# Reviewing a minibinder against a Niallia FxLYD domain-containing protein

The starting design was a 93-residue minibinder modelled against an FxLYD domain-containing protein from Niallia, with two helices, a strand and neighbouring loops lying against a site made mostly of target strands. All structures and outcomes here are computed predictions, untested by experiment.

Target sequence: MWNSVTNDTSVATVATNTPKTSKGTLVLEDTNCKSDGEYTYMTGFVKNIDDYSHSFIELKGVLKDSQGNVLNTETTYAVGSEQLQPNERKDYEIMMQTVEGSSDCSYSISNFD

Starting binder: MLRIKIVKEVEFEIKADKELFEKDRKEFEEEGEIVRTVLVENEETGKKGALLVRYDPKNKLFSARFYFYGEEFRKLQREIKKEAIKLVKEELQ

The binder's first helix covered target Phe56 and Tyr77, and its fourth strand reached target Glu74, Thr75 and Gln97. Its second helix crossed target Tyr39, Tyr41, Glu93 and Met95. Each round mutated the baseline, meaning the best design up to that point.

## Round 1: Glu9Asp

Glu9Asp brought no predicted change in binding. This loop position made no lasting contact with the target with either acid, so shortening it had little to act on. The starting design remained the baseline.

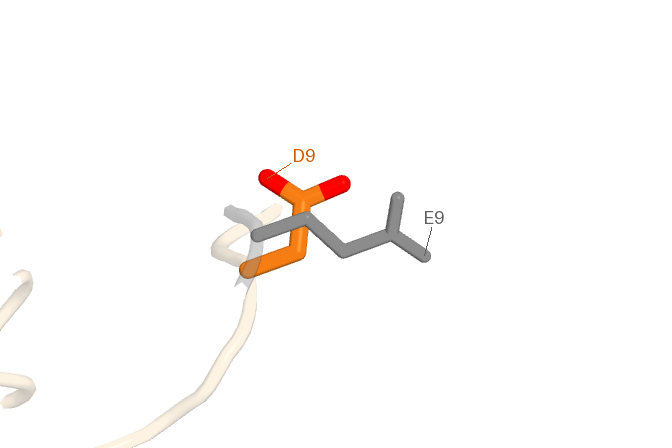
Glu9Asp, with the old side chain gray and the new one orange; target residues, blue in close-ups, are too distant to appear. Throughout, dashed lines are the polar contacts of just the one model drawn; the text goes by what most predictions agree on, which may be fewer bonds.

## Round 2: Ile14Asn and Lys82Met

The predicted effect of Ile14Asn with Lys82Met was weaker binding, and the pair was dropped. Loop residue 14 exchanged packing against target Ser81 for a hydrogen bond. On the second helix, Lys82 had formed a salt bridge with target Asp36, packed against Tyr39 and hydrogen-bonded to Tyr41; methionine only rested on target Met95. Either mutation could have been responsible.

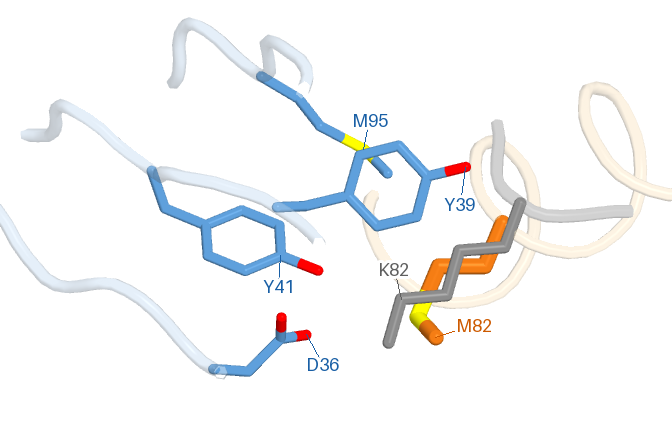
Lys82Met with target Asp36, Tyr39, Tyr41 and Met95.

## Round 3: Phe62Gln

Predicted binding after Phe62Gln was on par with the baseline, which stood. This fourth-strand residue hydrogen-bonded to target Gln97 through its backbone, which glutamine could do equally well. Neighbouring binder Leu61 lost its contact with target Val99 at no evident cost.

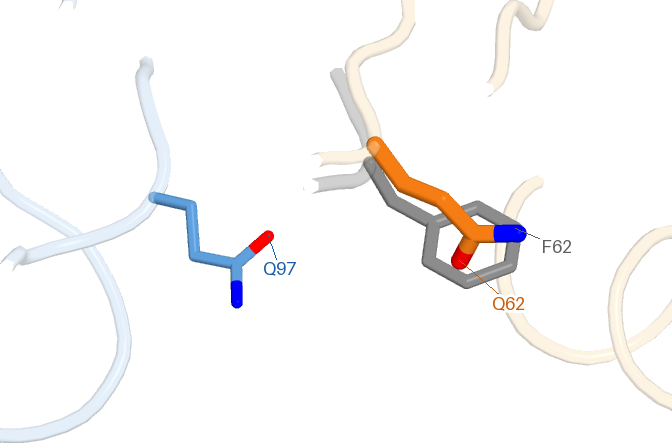
Phe62Gln with target Gln97.

## Round 4: Ser63Gly and Tyr69Val

Once Ser63Gly and Tyr69Val were made, the modelled interaction was strengthened, and both entered the baseline. Ser63, on the fourth strand, gave up its hydrogen bond to target Glu74, while binder Ala64 gained a backbone hydrogen bond to that residue. Glycine may have let the strand settle closer. Loop position 69 had no stable target contact before or after, but an indirect contribution could not be excluded.

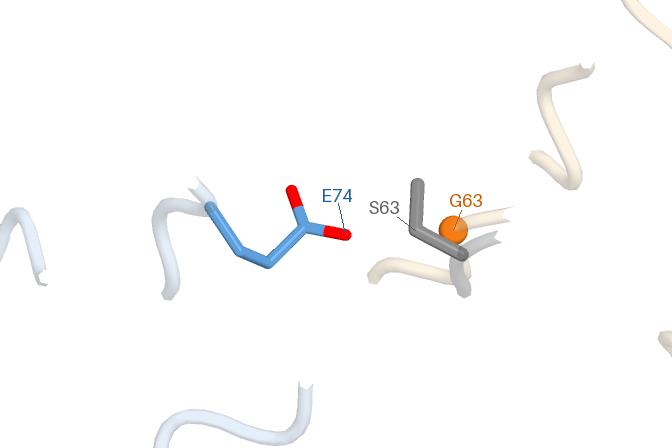
Ser63Gly with target Glu74.

## Round 5: Gln77Asp and Lys81Leu

Gln77Asp with Lys81Leu, both on the second helix, gave a worse predicted binder and was discarded. Gln77 had packed against target Glu93; aspartate lost that contact, perhaps being too short or repelled by the like charge. Leucine kept Lys81's packing on target Met95. Binder Glu71 also lost its salt bridge to target Lys90.

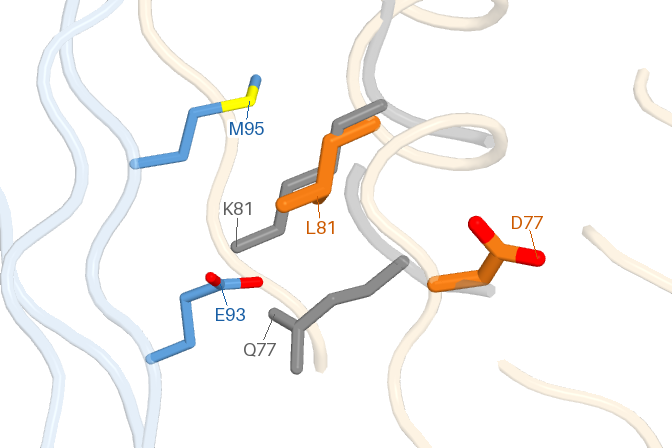
Gln77Asp and Lys81Leu with target Glu93 and Met95.

## Round 6: Arg65Lys

Arg65Lys was predicted to strengthen binding and was carried forward. In the baseline, this fourth-strand arginine formed a salt bridge with target Glu58 and both packed against and hydrogen-bonded to target Thr75 and Tyr77. Lysine kept the bridge, the Thr75 bond and the packing against Thr75 and Tyr77.

Binder Asp17 and Asp24 lost hydrogen bonds to target Ser81 and Tyr77, respectively. The slimmer cation may have fitted better, but the contacts did not explain the gain.

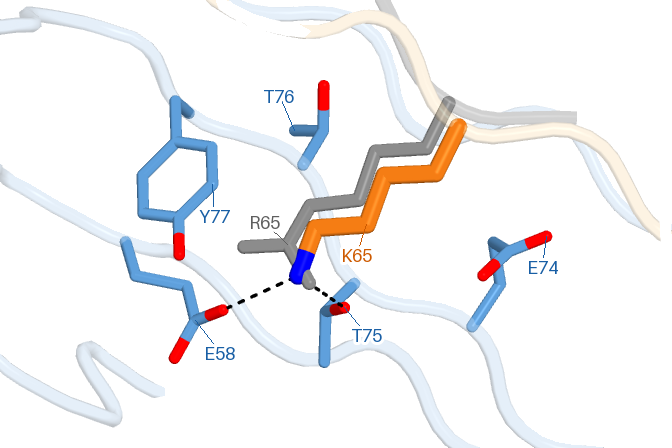
Arg65Lys with target Glu58, Glu74, Thr75 and Tyr77.

## Round 7: Lys60Arg

After Lys60Arg, computed binding matched that of the baseline, which was kept. Both side chains at this fourth-strand position only grazed target Gln97, so the choice of cation apparently mattered little.

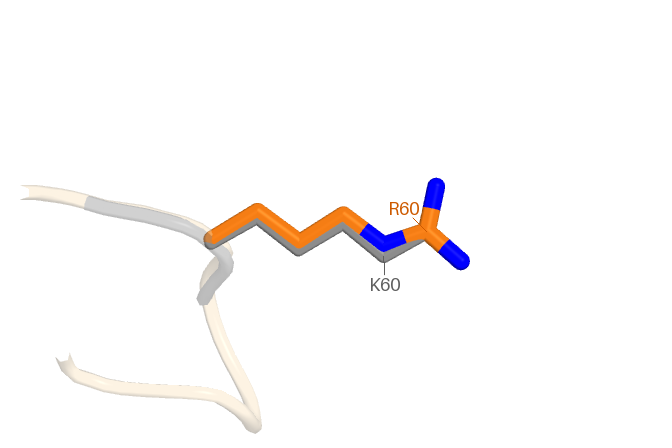
Lys60Arg, with no target residue near enough to be drawn.

## Round 8: Asp17Ile and Lys81Glu

With Asp17Ile and Lys81Glu in place, the predicted interaction was preserved, and neither was adopted. On the first helix, isoleucine packed against target Phe56, which aspartate had hardly reached. Glu81 largely withdrew from target Met95, and binder Phe68 lost its packing on target Phe56, Tyr77 and Gly80. These losses may have offset gains that included new hydrogen bonds from the second helix to target Thr76 and Ala78.

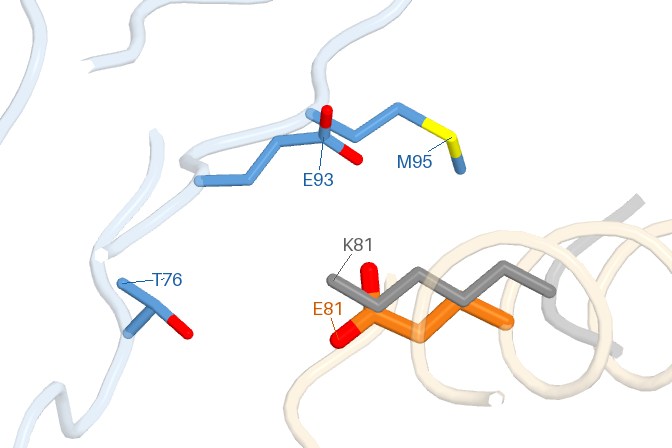
Lys81Glu with target Thr76, Glu93 and Met95.

## Round 9: Lys65Tyr and Arg78Trp

Lys65Tyr with Arg78Trp produced a far worse predicted binder and was rejected. Tyr65 packed against target Glu74 and Thr75 but lacked lysine's bridge to Glu58, bond to Thr75 and contact with Tyr77. On the second helix, Trp78 spread over target Tyr41, Thr43, Glu93 and Met95, replacing arginine's salt bridge to Glu93 with a hydrogen bond. Binder Ile85 left target Tyr39. Putting bulky rings in place of two cations probably suited these acidic patches poorly.

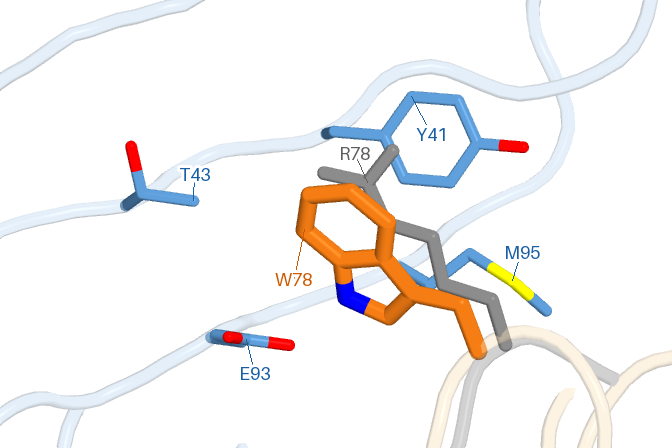
Arg78Trp with target Tyr41, Thr43, Glu93 and Met95.

## Round 10: Asp17Glu

The computed effect of Asp17Glu was stronger binding, and it joined the baseline. Aspartate had only brushed target Phe56 and Ser81, whereas glutamate, one methylene longer, packed against the Phe56 ring. That reach plausibly helped. Isoleucine had made the same contact without a net gain, though alongside Lys81Glu.

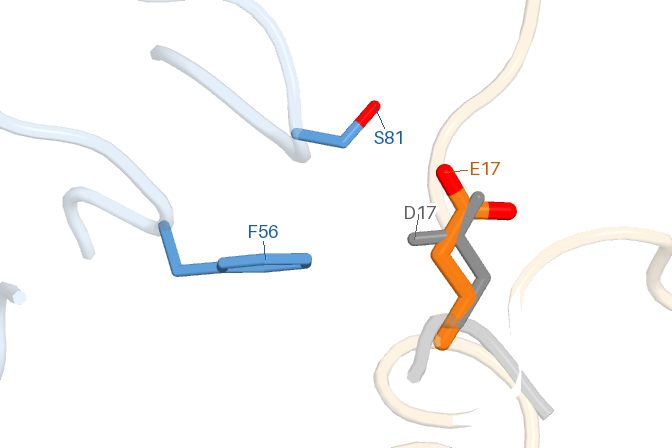
Asp17Glu with target Phe56 and Ser81.

## Round 11: Lys82Asn and Ile85Met

Modelled binding after Lys82Asn and Ile85Met was level with the baseline, so neither was retained. Asn82 lost lysine's contacts with target Asp36, Tyr41 and Met95, but packed against and hydrogen-bonded to target Tyr39. One helical turn along, Met85 covered that tyrosine as isoleucine had. The Asp36 salt bridge thus looked dispensable, and its loss alone was unlikely to explain round 2.

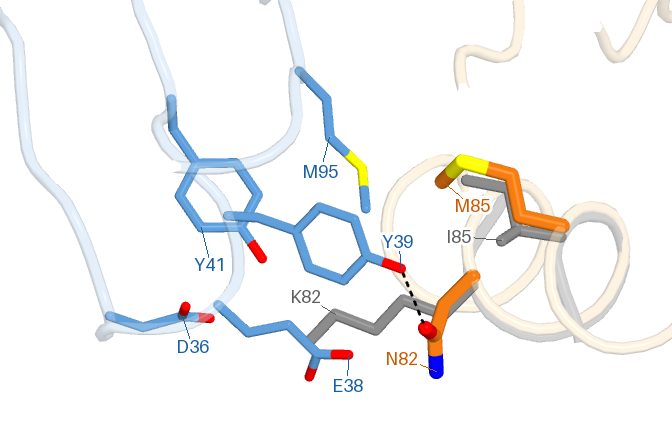
Lys82Asn and Ile85Met with target Asp36, Tyr39, Tyr41 and Met95.

## Round 12: Arg74Gln

Once Arg74Gln was made, the computed interaction held steady, and the baseline stayed. On the second helix, Arg74 had made a salt bridge and a hydrogen bond with target Asp91 while sitting near the like charge of target Lys90. Glutamine merely skimmed target Tyr77. Attraction and repulsion may have roughly cancelled.

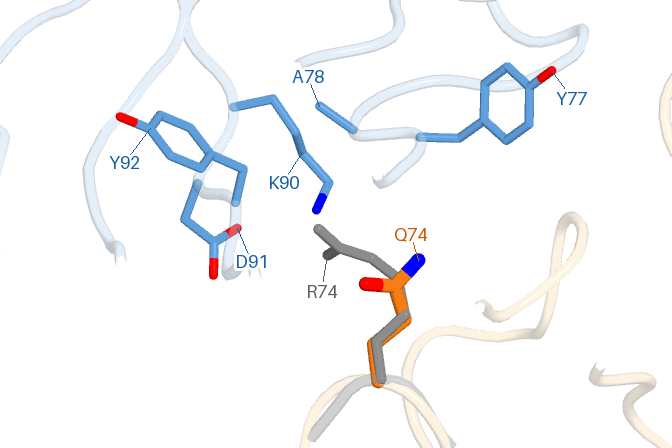
Arg74Gln with target Tyr77, Lys90 and Asp91.

## Round 13: Arg74Lys

Arg74Lys made no predicted difference to binding and was set aside. Lysine lost both links to target Asp91 yet remained near target Lys90. This argued against simple cancellation and suggested that position 74 contributed little.

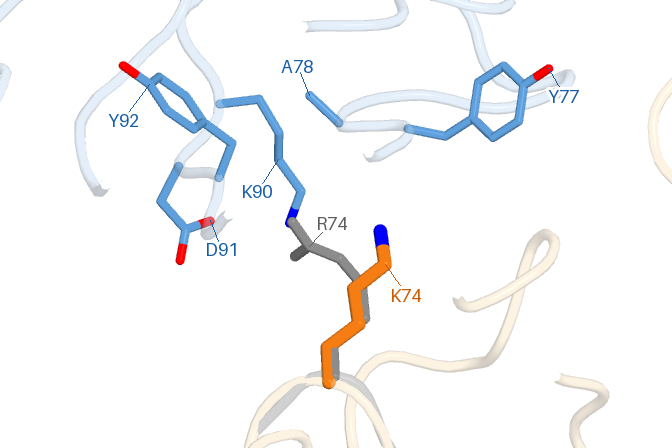
Arg74Lys with target Tyr77, Lys90 and Asp91.

## Round 14: Arg54Ser and Phe68Tyr

The predicted result of Arg54Ser with Phe68Tyr was weaker binding, so both were dropped. On the third strand, serine lost arginine's salt bridge to target Glu74 and hydrogen bond to the Thr73 backbone. Loop residue Phe68 had packed against target Phe56, Tyr77 and Gly80; tyrosine did not stay there, perhaps because its hydroxyl fitted poorly. Binder Ile14 and Glu17 gained contacts with target Ser81, apparently too little to compensate.

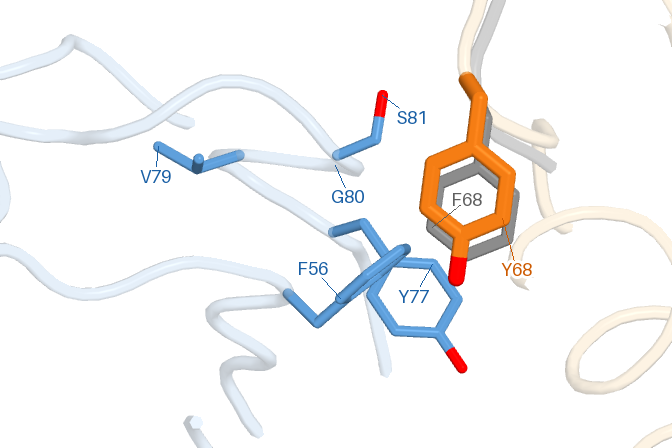
Phe68Tyr with target Phe56, Tyr77 and Gly80.

## Round 15: Leu61Ile and Arg78His

Predicted binding after Leu61Ile and Arg78His was comparable to the baseline, which was retained. On the fourth strand, isoleucine kept leucine's packing against target Asn72, Gln97 and Val99. His78 still covered target Tyr41 and Glu93, added Met95, and replaced the Glu93 salt bridge with a hydrogen bond. Binder Gln77 also bonded to Glu93, while binder Lys82 lost its links to target Asp36 and Tyr41. A salt bridge at 78 therefore seemed optional.

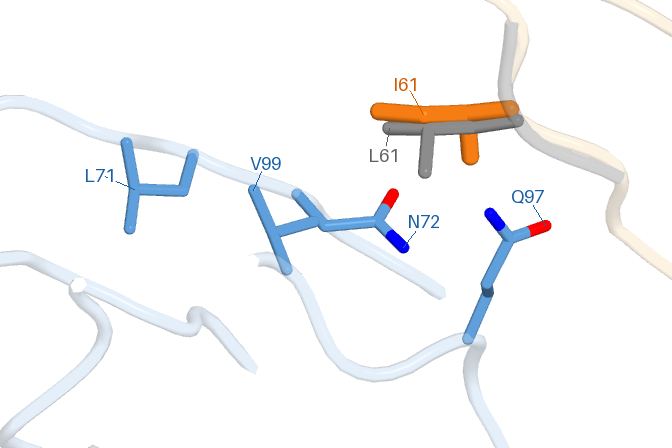
Leu61Ile with target Asn72, Gln97 and Val99.

## Round 16: Phe68Leu and Lys81Trp

With Phe68Leu and Lys81Trp, the modelled interaction was undermined, and the pair was discarded. Leucine lost phenylalanine's hold on target Phe56, Tyr77 and Gly80. Trp81 extended lysine's contact with target Met95 to Tyr39 and Met96, while binder Lys82 lost touch with target Asp36 and Met95. Either the missing ring at 68 or crowding at 81 could have hurt.

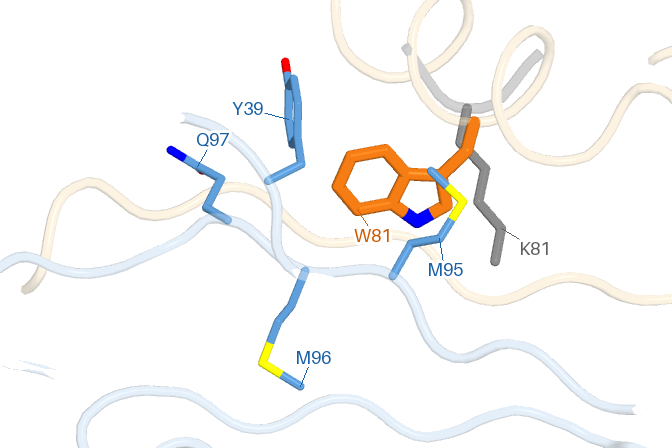
Lys81Trp with target Tyr39, Met95 and Met96.

## Round 17: Arg74Leu and Lys82Asn

Arg74Leu with Lys82Asn left predicted binding unchanged and was not adopted. Leu74 gave up target Asp91 and scarcely met Lys90, while Asn82 traded lysine's contacts for a hydrogen bond to target Tyr39. Neither positive charge appeared necessary.

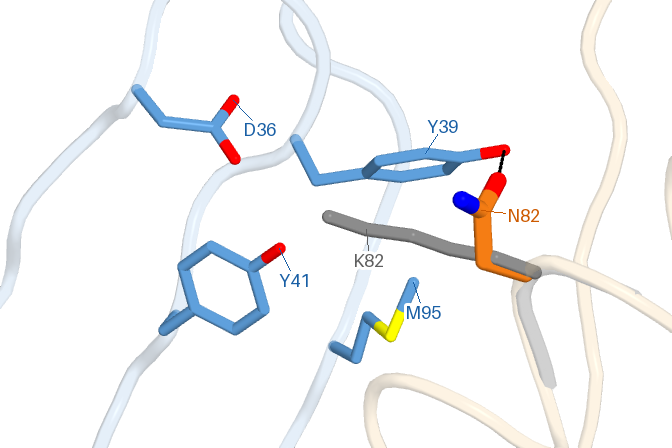
Lys82Asn with target Asp36, Tyr39, Tyr41 and Met95.

## Round 18: Lys60Pro and Arg74Lys

Lys60Pro with Arg74Lys was predicted to make binding neither stronger nor weaker, and the baseline stood. Proline removed a marginal contact with target Gln97, and Lys74 again lost target Asp91 while staying near Lys90. Both positions seemed tolerant, even of proline's constrained backbone at 60.

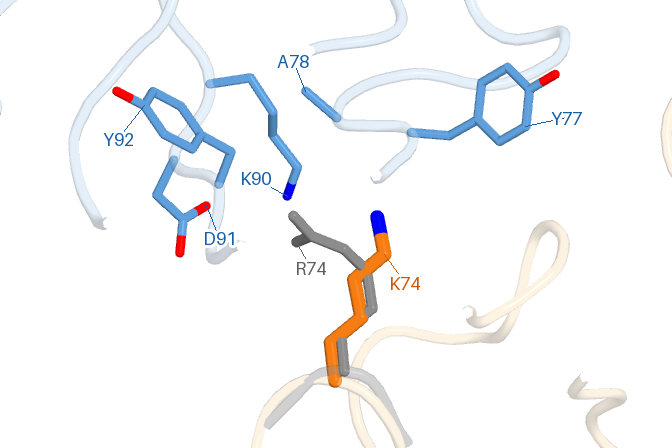
Arg74Lys with target Tyr77, Lys90 and Asp91.

## Round 19: Lys65Ala and Tyr67Val

Computed binding after Lys65Ala and Tyr67Val fell below the baseline, and both were rejected. Alanine lost lysine's bridge to target Glu58 and its grip on Thr75 and Tyr77. In the adjoining loop, valine hardly reached target Tyr77, against which Tyr67 had packed. Binder Arg74 also switched from target Asp91 to target Glu82. Stripping side chains from around Tyr77 probably hurt, though the two mutations were not separated.

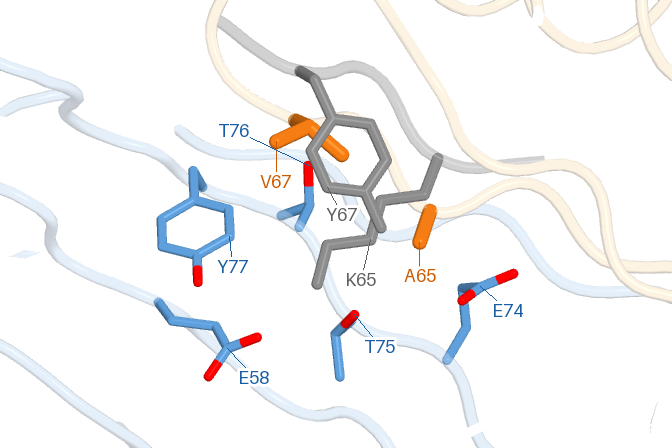
Lys65Ala and Tyr67Val with target Glu58, Thr75 and Tyr77.

## The final design

The best design came from round 10 and carried Asp17Glu, Ser63Gly, Arg65Lys and Tyr69Val. It was predicted to bind far better than the start, with a confidently modelled interface.

Final binder: MLRIKIVKEVEFEIKAEKELFEKDRKEFEEEGEIVRTVLVENEETGKKGALLVRYDPKNKLFGAKFYFVGEEFRKLQREIKKEAIKLVKEELQ

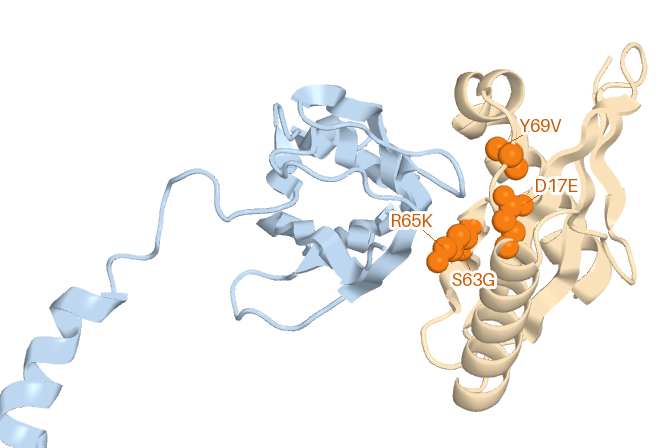
The final complex, with the target pale blue, the binder pale orange and side chains that differ from the start as orange spheres.

## What this target wants

The predictions favor covering target Phe56 and Tyr77, as binder Ala16, Glu17, Leu20, Tyr67 and Phe68 did, with lysine at 65 reaching target Glu58 and Thr75. Lys65 and Glu17 had the clearest support, since each improved predicted binding alone. The predictions also favor Gly63 with Val69, a pair that came with a backbone bond from binder Ala64 to target Glu74. Binder Arg54 at that same glutamate and a branched hydrophobic residue at 61, beside target Val99, look worth keeping.

Along the second helix, the models favor retaining the packing of binder positions 77, 78, 81 and 85 on target Glu93, Tyr41, Met95 and Tyr39. Salt bridges from binder 74, 78 and 82 appeared replaceable, and positions 9, 60 and 62 tolerated the substitutions tried.

The predictions disfavor tyrosine or alanine at 65, trimming Arg54 or Tyr67, replacing Phe68, aspartate at 77, tryptophan at 78 or 81, and Asn14 with Met82. All of these warnings came from paired mutations, so the blame on any single residue remains provisional.